Target, the dihydroxyacetone kinase transcriptional activator DhaS from Enterococcaceae (possibly one domain of it): MASTGSLITKKVIAYSLKDLLKTTPYQKISIKDIMSHAEYRRQTFYDHFTDKDDLIVWIYQQELTEIVQHFVTYDHWTVIIKRLVDYFEKNQVFYQKTLLESYVFDAQLSNQLEHFIYYLLTHQTNQHDLPYKPKETATFFAFAITGTIKDWLFHDCQLSKGAITELITNQLTVLLPSNKTDISVL

Starting design, a 65-residue minibinder: MPEKLPWESEEAYEERLLSHRASELVEDYFSARGEPPTAKAVKRLFKENPGSLPGFKASDLDDVR

Predicted complex (target, then binder):
């Protein structure tokens, strides 16, 4: 487990990189630039990360874990999908500029979505309405949604967030027949 | 405060709680003030407001420039 001080330092460094990315291409941002902007000595970076790409990997893990976990609430799963899409739209510059190191993005997002979808299948669906092999089905949809979001980001979010949200929720609605037992039916 | 996910270990949950609290400090607090969350700004905040974020202390920070 990282120390409290180490975690705050990593977050300050991450904020510095995200801020610099607003005006500077990723390839032109040096570690010296990041650390000067963060008001740390350059050596402090290497106490926490091996290189700039290691920082990106860490940011993906932190951000994607938090966004999915933040949405486990009383909200209907369609609201959760809307918030996920909204998050990526709001943060599109960061993801568009860093997705070149994308196998970690794919793994992290699909893993979080797999857990989420499997939970929906097993806790919001009647036992008799479970789909064929619910674990494998959750994995399949997690990959499909991850690919859909990644493609949307690569095309500068040209589809509106409403359109991409509807695309995802329509496919999940076919999978999750528990909508017939949703309290909103009353 | 974030709730524990059903598939999450207790250790993973505790780490995520710390990360969430750190994000509130570094991103949300300073964004609301229009101030960048640099090492010096965070250290100043902890010195001026000890106990403002339970579990975080100025002495927990790495070397500030």
């Amino acid at each position: 487990m990282a120390s409290t001080g180490s975690l705050i330092t990593k977050k300050v460094i991450a904020y510095s990189l995200k801020d610099l990315l607003k005006t500077t291409p990723y390839q032109k941002i040096s570690i010296k630039d990041i650390m000067s902007h963060a008001e740390y000595r350059r050596q402090t970076f290497y106490d926490h990360f091996t290189d700039k790409d290691d920082l990106i990997v860490w940011i993906y893990q932190q951000e994607l874990t938090e966004i999915v976990q933040h949405f486990v609430t009383y909200d209907h799963w369609t609201v959760i999908i809307k918030r996920l899409v909204d998050y990526f739209e709001k943060n599109q510059v960061f993801y568009q500029k860093t997705l070149l190191e994308s196998y970690v993005f794919d793994a992290q997002l699909s893993n979080q979505l797999e857990h989420f979808i499997y939970y929906l299948l097993t806790h919001q669906t009647n036992q008799h309405d479970l789909p064929y092999k619910p674990k494998e089905t959750a994995t399949f949809f997690a990959f499909a949604i991850t690919g859909t979001i990644k493609d949307w980001l690569f095309h500068d979010c040209q589809l509106s967030k409403g359109a991409i949200t509807e695309l995802i929720t329509n496919q999940l609605t076919v999978l999750l027949p528990s909508n017939k037992t949703d309290i909103s039916v009353l | 405060m974030p709730e524990k996910l059903p598939w999450e270990s207790e250790e993973a949950y505790e780490e995520r709680l710390l990360s969430h609290r750190a994000s509130e400090l570094v991103e949300d607090y300073f964004s609301a003030r229009g101030e960048p969350p640099t090492a010096k700004a965070v250290k100043r905040l902890f010195k001026e407001n000890p106990g403002s974020l339970p579990g975080f202390k100025a002495s927990d920070l790495d070397d500030v420039r």

The site on the target includes a helix running through T4, I8, K11 and Y15, a loop containing E39, Y40 and R41, and helical surfaces around Q69 and Y119. All structures and binding effects here are computed, and none has been measured. Every mutation is in the binder, and each mutant is compared with the reference, the best design so far.

## Mutant 1

Q: Loop residue E3 grazes target V72, while E8, also in a loop, has no steady contact. What do E3->D and E8->Q do?

A: Predicted affinity is about the same, so the starting design remains the reference. D3 packs on target T73, and its backbone and Q8 both hydrogen-bond to target Q69. Binder R16 switches its bond from target Q69 to Q62, so the changes may amount to an even trade.

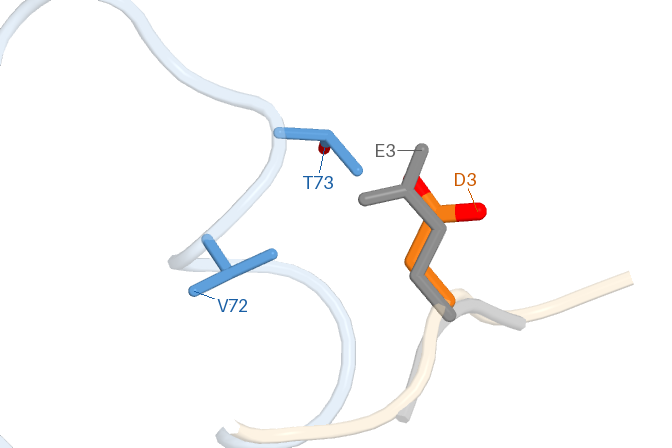
E3->D near target V72 and T73, with the old side chain gray, the new one orange and target residues blue. Throughout, dashed lines are the polar contacts of just the one model drawn; only those that persist from model to model count as bonds in the text.

## Mutant 2

Q: P37 packs on target Y15, and D60 brushes target T4 and G5. Both lie in loops. How does P37->A with D60->N fare?

A: This mutant is predicted to bind far worse and is dropped. Its placement is too uncertain to read contacts from. Proline may both stiffen the loop and cover the tyrosine ring, but D60->N could share the blame.

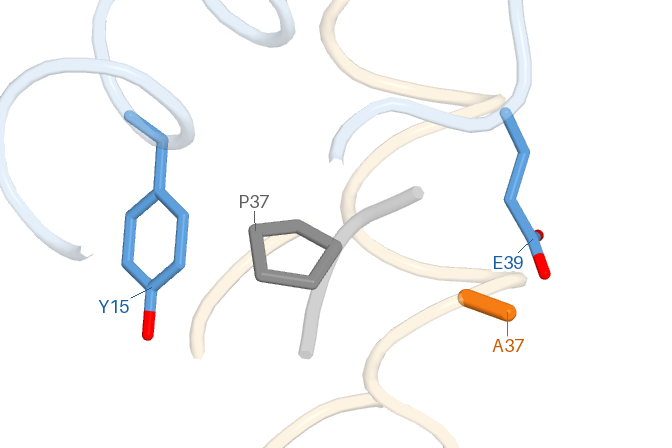
P37->A near target Y15 and E39, with the mutant laid onto the reference pose.

## Mutant 3

Q: R16 in helix 1 packs on target T65 and hydrogen-bonds to Q69. A39 in helix 2 lies against target E39 and Y40, backbone-bonded to A38. What follows from R16->Y and A39->R?

A: Predicted affinity hardly moves, and the reference stays. Y16 packs on target E66 and Q69. R39 keeps the alanine's contacts and adds a bond to the target E39 backbone. Backbone pairing needs no particular side chain, which may explain the tolerance.

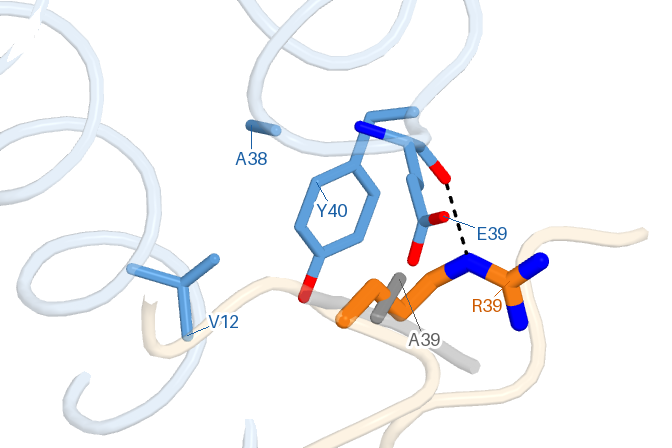
A39->R beside target V12, A38, E39 and Y40.

## Mutant 4

Q: In helix 1, E14 barely reaches target M1, and V26 packs on target K11 and V12. What about E14->K with V26->I?

A: Predicted affinity rises, making this the new reference. K14 has no steady contact, and I26 only skims target I8 and K11. However, binder L18 gains packing on target T4, and binder S19 on target L7. The helix may sit more favorably, though neither mutation can be credited alone.

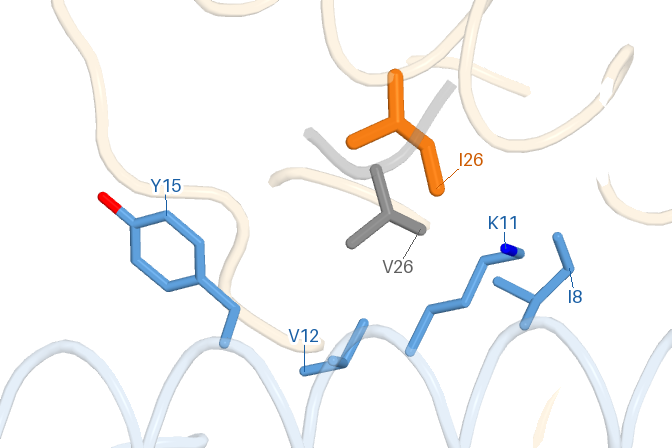
V26->I among target I8, K11, V12 and Y15.

## Mutant 5

Q: L18 in helix 1 rests on target T4 and L7, and A41 in helix 2 grazes target E39. What happens with L18->F and A41->L?

A: The mutant is predicted to bind about as well and is not kept. F18 also reaches target I8, while L41 remains marginal. Binder F46 loses its packing on that same I8, so one ring may simply replace another.

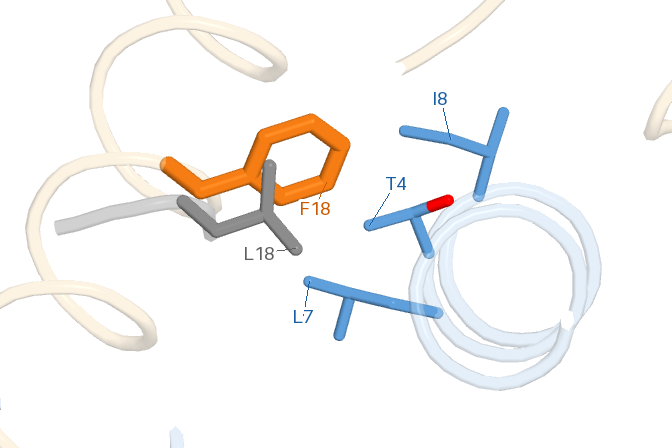
L18->F beside target T4, L7 and I8.

## Mutant 6

Q: Among the loop residues, S52 has no steady contact and F56 covers target T4, G5 and I8. What do S52->L and F56->V change?

A: Little changes in predicted affinity, and the reference holds. L52 stays off the target, and V56 touches only T4. Binder V42 now packs on target I8, perhaps making up for the missing ring.

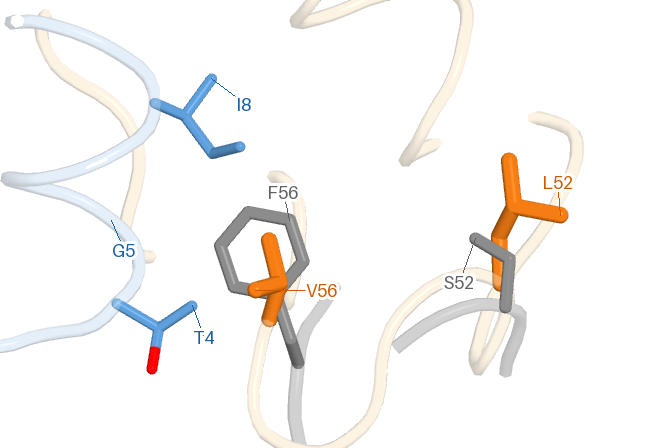
F56->V and S52->L, shown with target T4, G5 and I8.

## Mutant 7

Q: Loop residue P2 packs on target Q69, and F56 on target T4, G5 and I8. How do P2->A and F56->W compare with the reference?

A: Predicted affinity falls sharply, and both are discarded. A2 still meets target Q69, and W56 meets T4 and I8, but binder D62 loses its hydrogen bond and packing with target T9. The bulky indole may displace the loop, although losing the rigid proline could also matter.

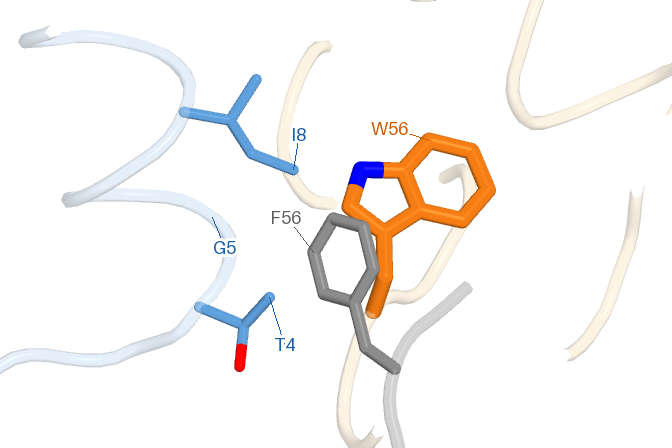
F56->W next to target T4, G5 and I8.

## Mutant 8

Q: E3 lightly touches target V72 and T73, as A41 does target E39. What is the effect of E3->Q and A41->S?

A: Predicted affinity is essentially level, leaving the reference in place. Q3 only brushes target Q69, V72 and T73, and S41 has no steady contact. Both positions are probably too peripheral to matter much.

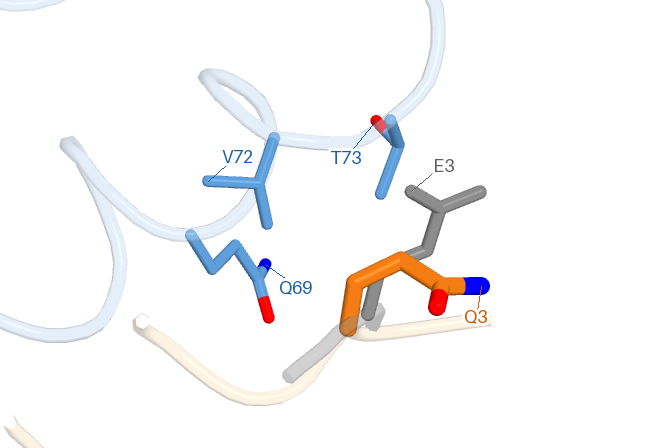
E3->Q near target Q69, V72 and T73.

## Mutant 9

Q: S23 in helix 1 hydrogen-bonds to target K11, and the backbone of K40 in helix 2 bonds to target E39. What comes of S23->G with K40->E?

A: The pair is expected to hurt and is set aside. G23 has no steady contact, E40 lies near the like-charged target E39, and the binder shifts. Charge repulsion, the lost bond to target K11 and glycine's tendency to loosen helices are all plausible causes.

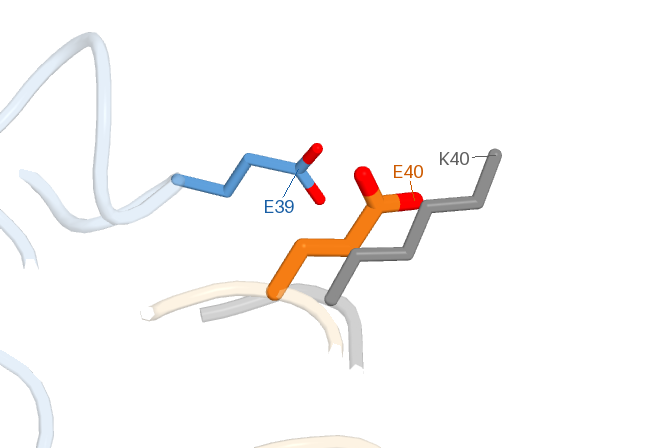
K40->E near target E39, with the reference binder laid onto the new pose.

## Mutant 10

Q: In the binder's tail, L61 packs on target I8. R65 lies along target S36, E39, Y40 and R41, hydrogen-bonding to S36 and the E39 backbone. What do L61->F and R65->E do?

A: Predicted affinity is much lower, so the reference is unchanged. F61 still packs on target I8, but E65 retains only R41, and binder D62 again loses target T9. An acid may suit the neighborhood of target E39 poorly, or the larger ring may dislodge the tail.

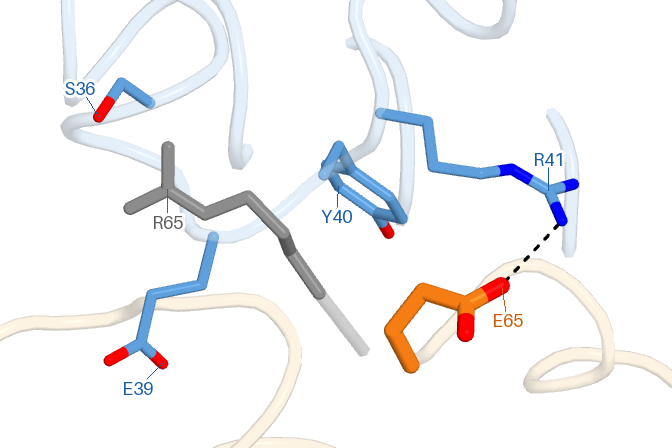
R65->E with target S36, E39, Y40 and R41.

## Mutant 11

Q: Loop residues L53 and D63 make glancing contacts, L53 with target T4 and I8, and D63 with target Y40. How do L53->S and D63->E fare?

A: This mutant is predicted to bind worse and is not adopted. S53 has no steady contact, and E63 skims target Y40 and T44. Such faint contacts explain little, though binder L18 and V42 also lose packing on the target.

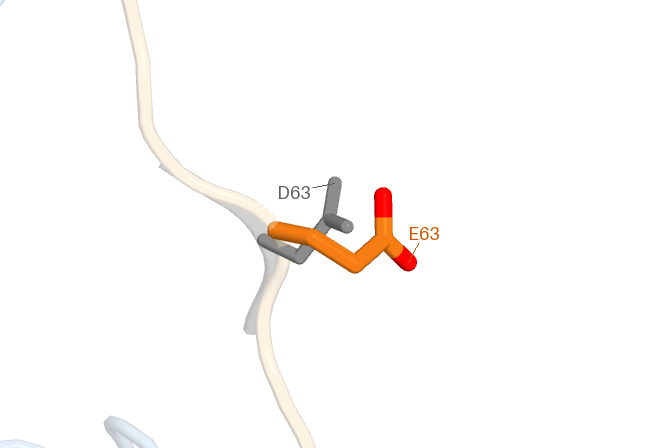
D63->E, with no target residue close enough to draw.

## Mutant 12

Q: F56 sits on target T4, G5 and I8, and R65 spans target S36 and E39 to R41. What happens with F56->Y and R65->W?

A: Predicted affinity decreases, and neither is kept. Y56 touches only target T4. W65 keeps the backbone bond to target E39 and packs on Y40 and R41, but loses S36. V56 shed the same contacts as Y56 with no predicted cost, so the bulk of either new ring is a likelier cause.

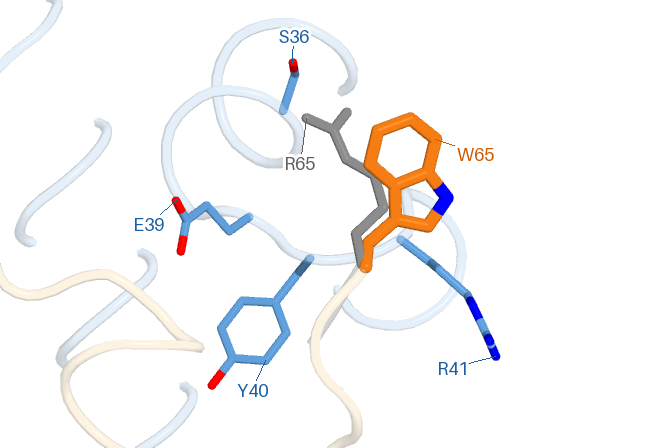
R65->W beside target S36, E39, Y40 and R41.

## Mutant 13

Q: E15 in helix 1 grazes target M1 and A2, and V64 in the tail grazes target E39. What follows from E15->L and V64->P?

A: Together they are expected to help, and this mutant becomes the reference. L15 brushes target A2 and L7, and P64 still only grazes E39. Elsewhere, binder P2, E3 and L5 gain contacts with target H70, T73 and Y119, respectively. Leucine may suit its nonpolar neighbors and proline may steady the tail, but the effect looks indirect.

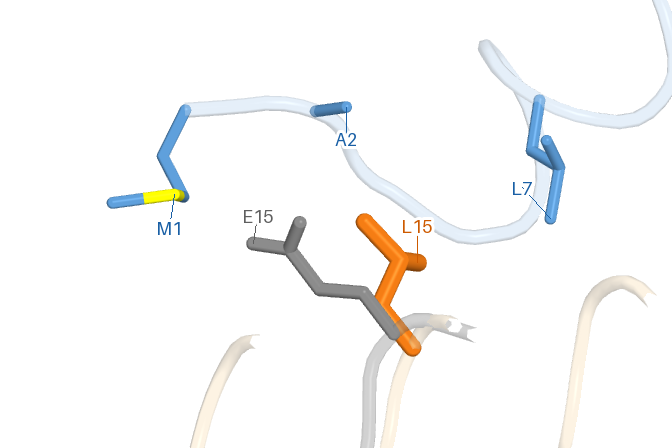
E15->L near target M1, A2 and L7.

## Mutant 14

Q: E3 now packs on target T73 and bonds to it through the backbone, while S23 hydrogen-bonds to target K11 and E66. What about E3->K with S23->D?

A: Predicted affinity is much as before, and the reference stands. K3 barely reaches target T73. D23 forms a salt bridge with target K11 but also sits near E66, so attraction and repulsion may cancel.

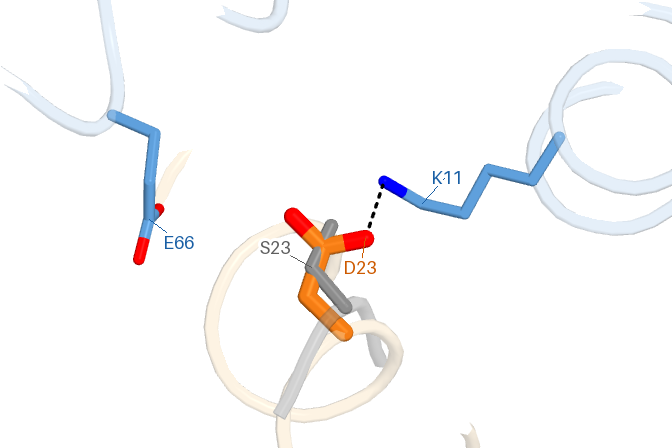
S23->D with target K11 and E66.

## Mutant 15

Q: The binder's M1 skims target Y74, and I26 skims target I8 and K11. What do M1->G and the reversion I26->V do?

A: Predicted affinity is lower, so M1 and I26 stay. G1 still skims target Y74, V26 has no steady contact, and binder E3 and L5 lose packing on target T73 and Y119. Together with mutant 4, this suggests that isoleucine suits position 26, though neither mutant changes it alone.

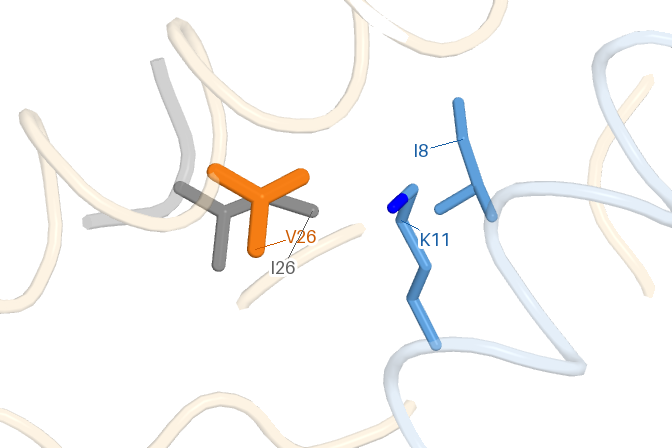
I26->V near target I8 and K11.

## Mutant 16

Q: Loop residue T38 hydrogen-bonds to target E39. R65 packs on target E39 and Y40 and pairs with the E39 backbone. How do T38->K and R65->M fare?

A: The mutant is predicted to bind similarly and is not carried forward. K38 packs on target E39 without the hydrogen bond. M65 keeps the arginine's contacts and adds target S36, suggesting that a long, flexible side chain can serve here without a positive charge.

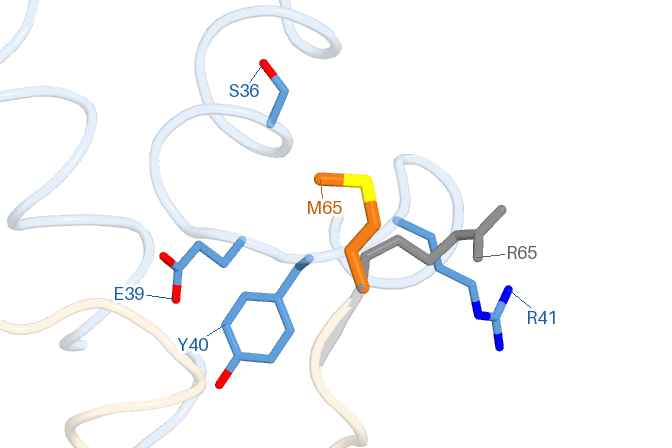
R65->M alongside target S36, E39, Y40 and R41.

## Mutant 17

Q: H20 in helix 1 packs on target H70 and F71 and hydrogen-bonds to H70, while T38 bonds to target E39. What is the effect of H20->K and T38->N?

A: Predicted affinity holds about steady, as does the reference. K20 loses the bond but packs on target E66, H70 and F71. N38 keeps the bond to target E39 and adds packing on A38. Both replacements seem to cover much the same ground.

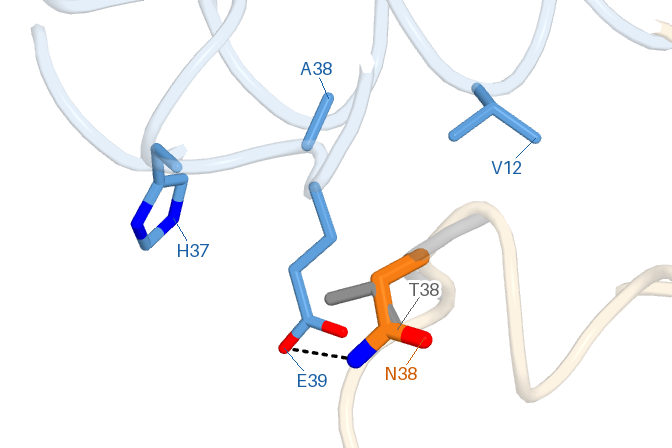
T38->N among target V12, H37, A38 and E39.

## What the target wants

The best design overall is mutant 13, which carries E14->K, E15->L, V26->I and V64->P and is predicted to bind far better than the start.

Final design: MPEKLPWESEEAYKLRLLSHRASELIEDYFSARGEPPTAKAVKRLFKENPGSLPGFKASDLDDPR

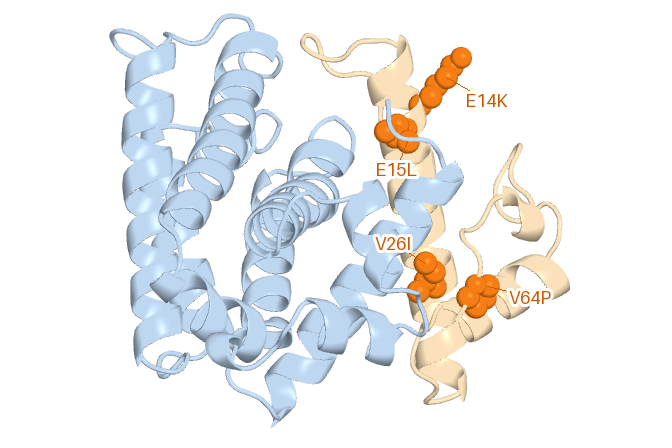
The final complex, with the target pale blue, the binder pale orange and side chains that differ from the start as orange spheres.

Because mutations come in pairs, preferences at single positions are inferences. The predictions favor nonpolar packing along the target's first helix: binder F46, F56 and L61 around target I8, V42 on V12, and P37 on Y15. They also favor small polar side chains at binder positions 19 and 23, bonding to target K11 and E66, and they keep binder D62 bonded to target T9 and H48.

The target's A38 and E39 take backbone hydrogen bonds from binder positions 39, 40 and 65, with arginine or methionine fitting at 65. Across the site, binder L5, P6 and W7 cover target Y119, while R16 and H20 meet target H70 and tolerate other large side chains. L15, I26 and P64 are worth retaining with K14, despite little or no direct contact.

The predictions argue against acids at binder positions 40 and 65 near target E39, larger rings at 56, 61 and 65, glycine at 23, and replacing P2, P37 or L53 with small residues.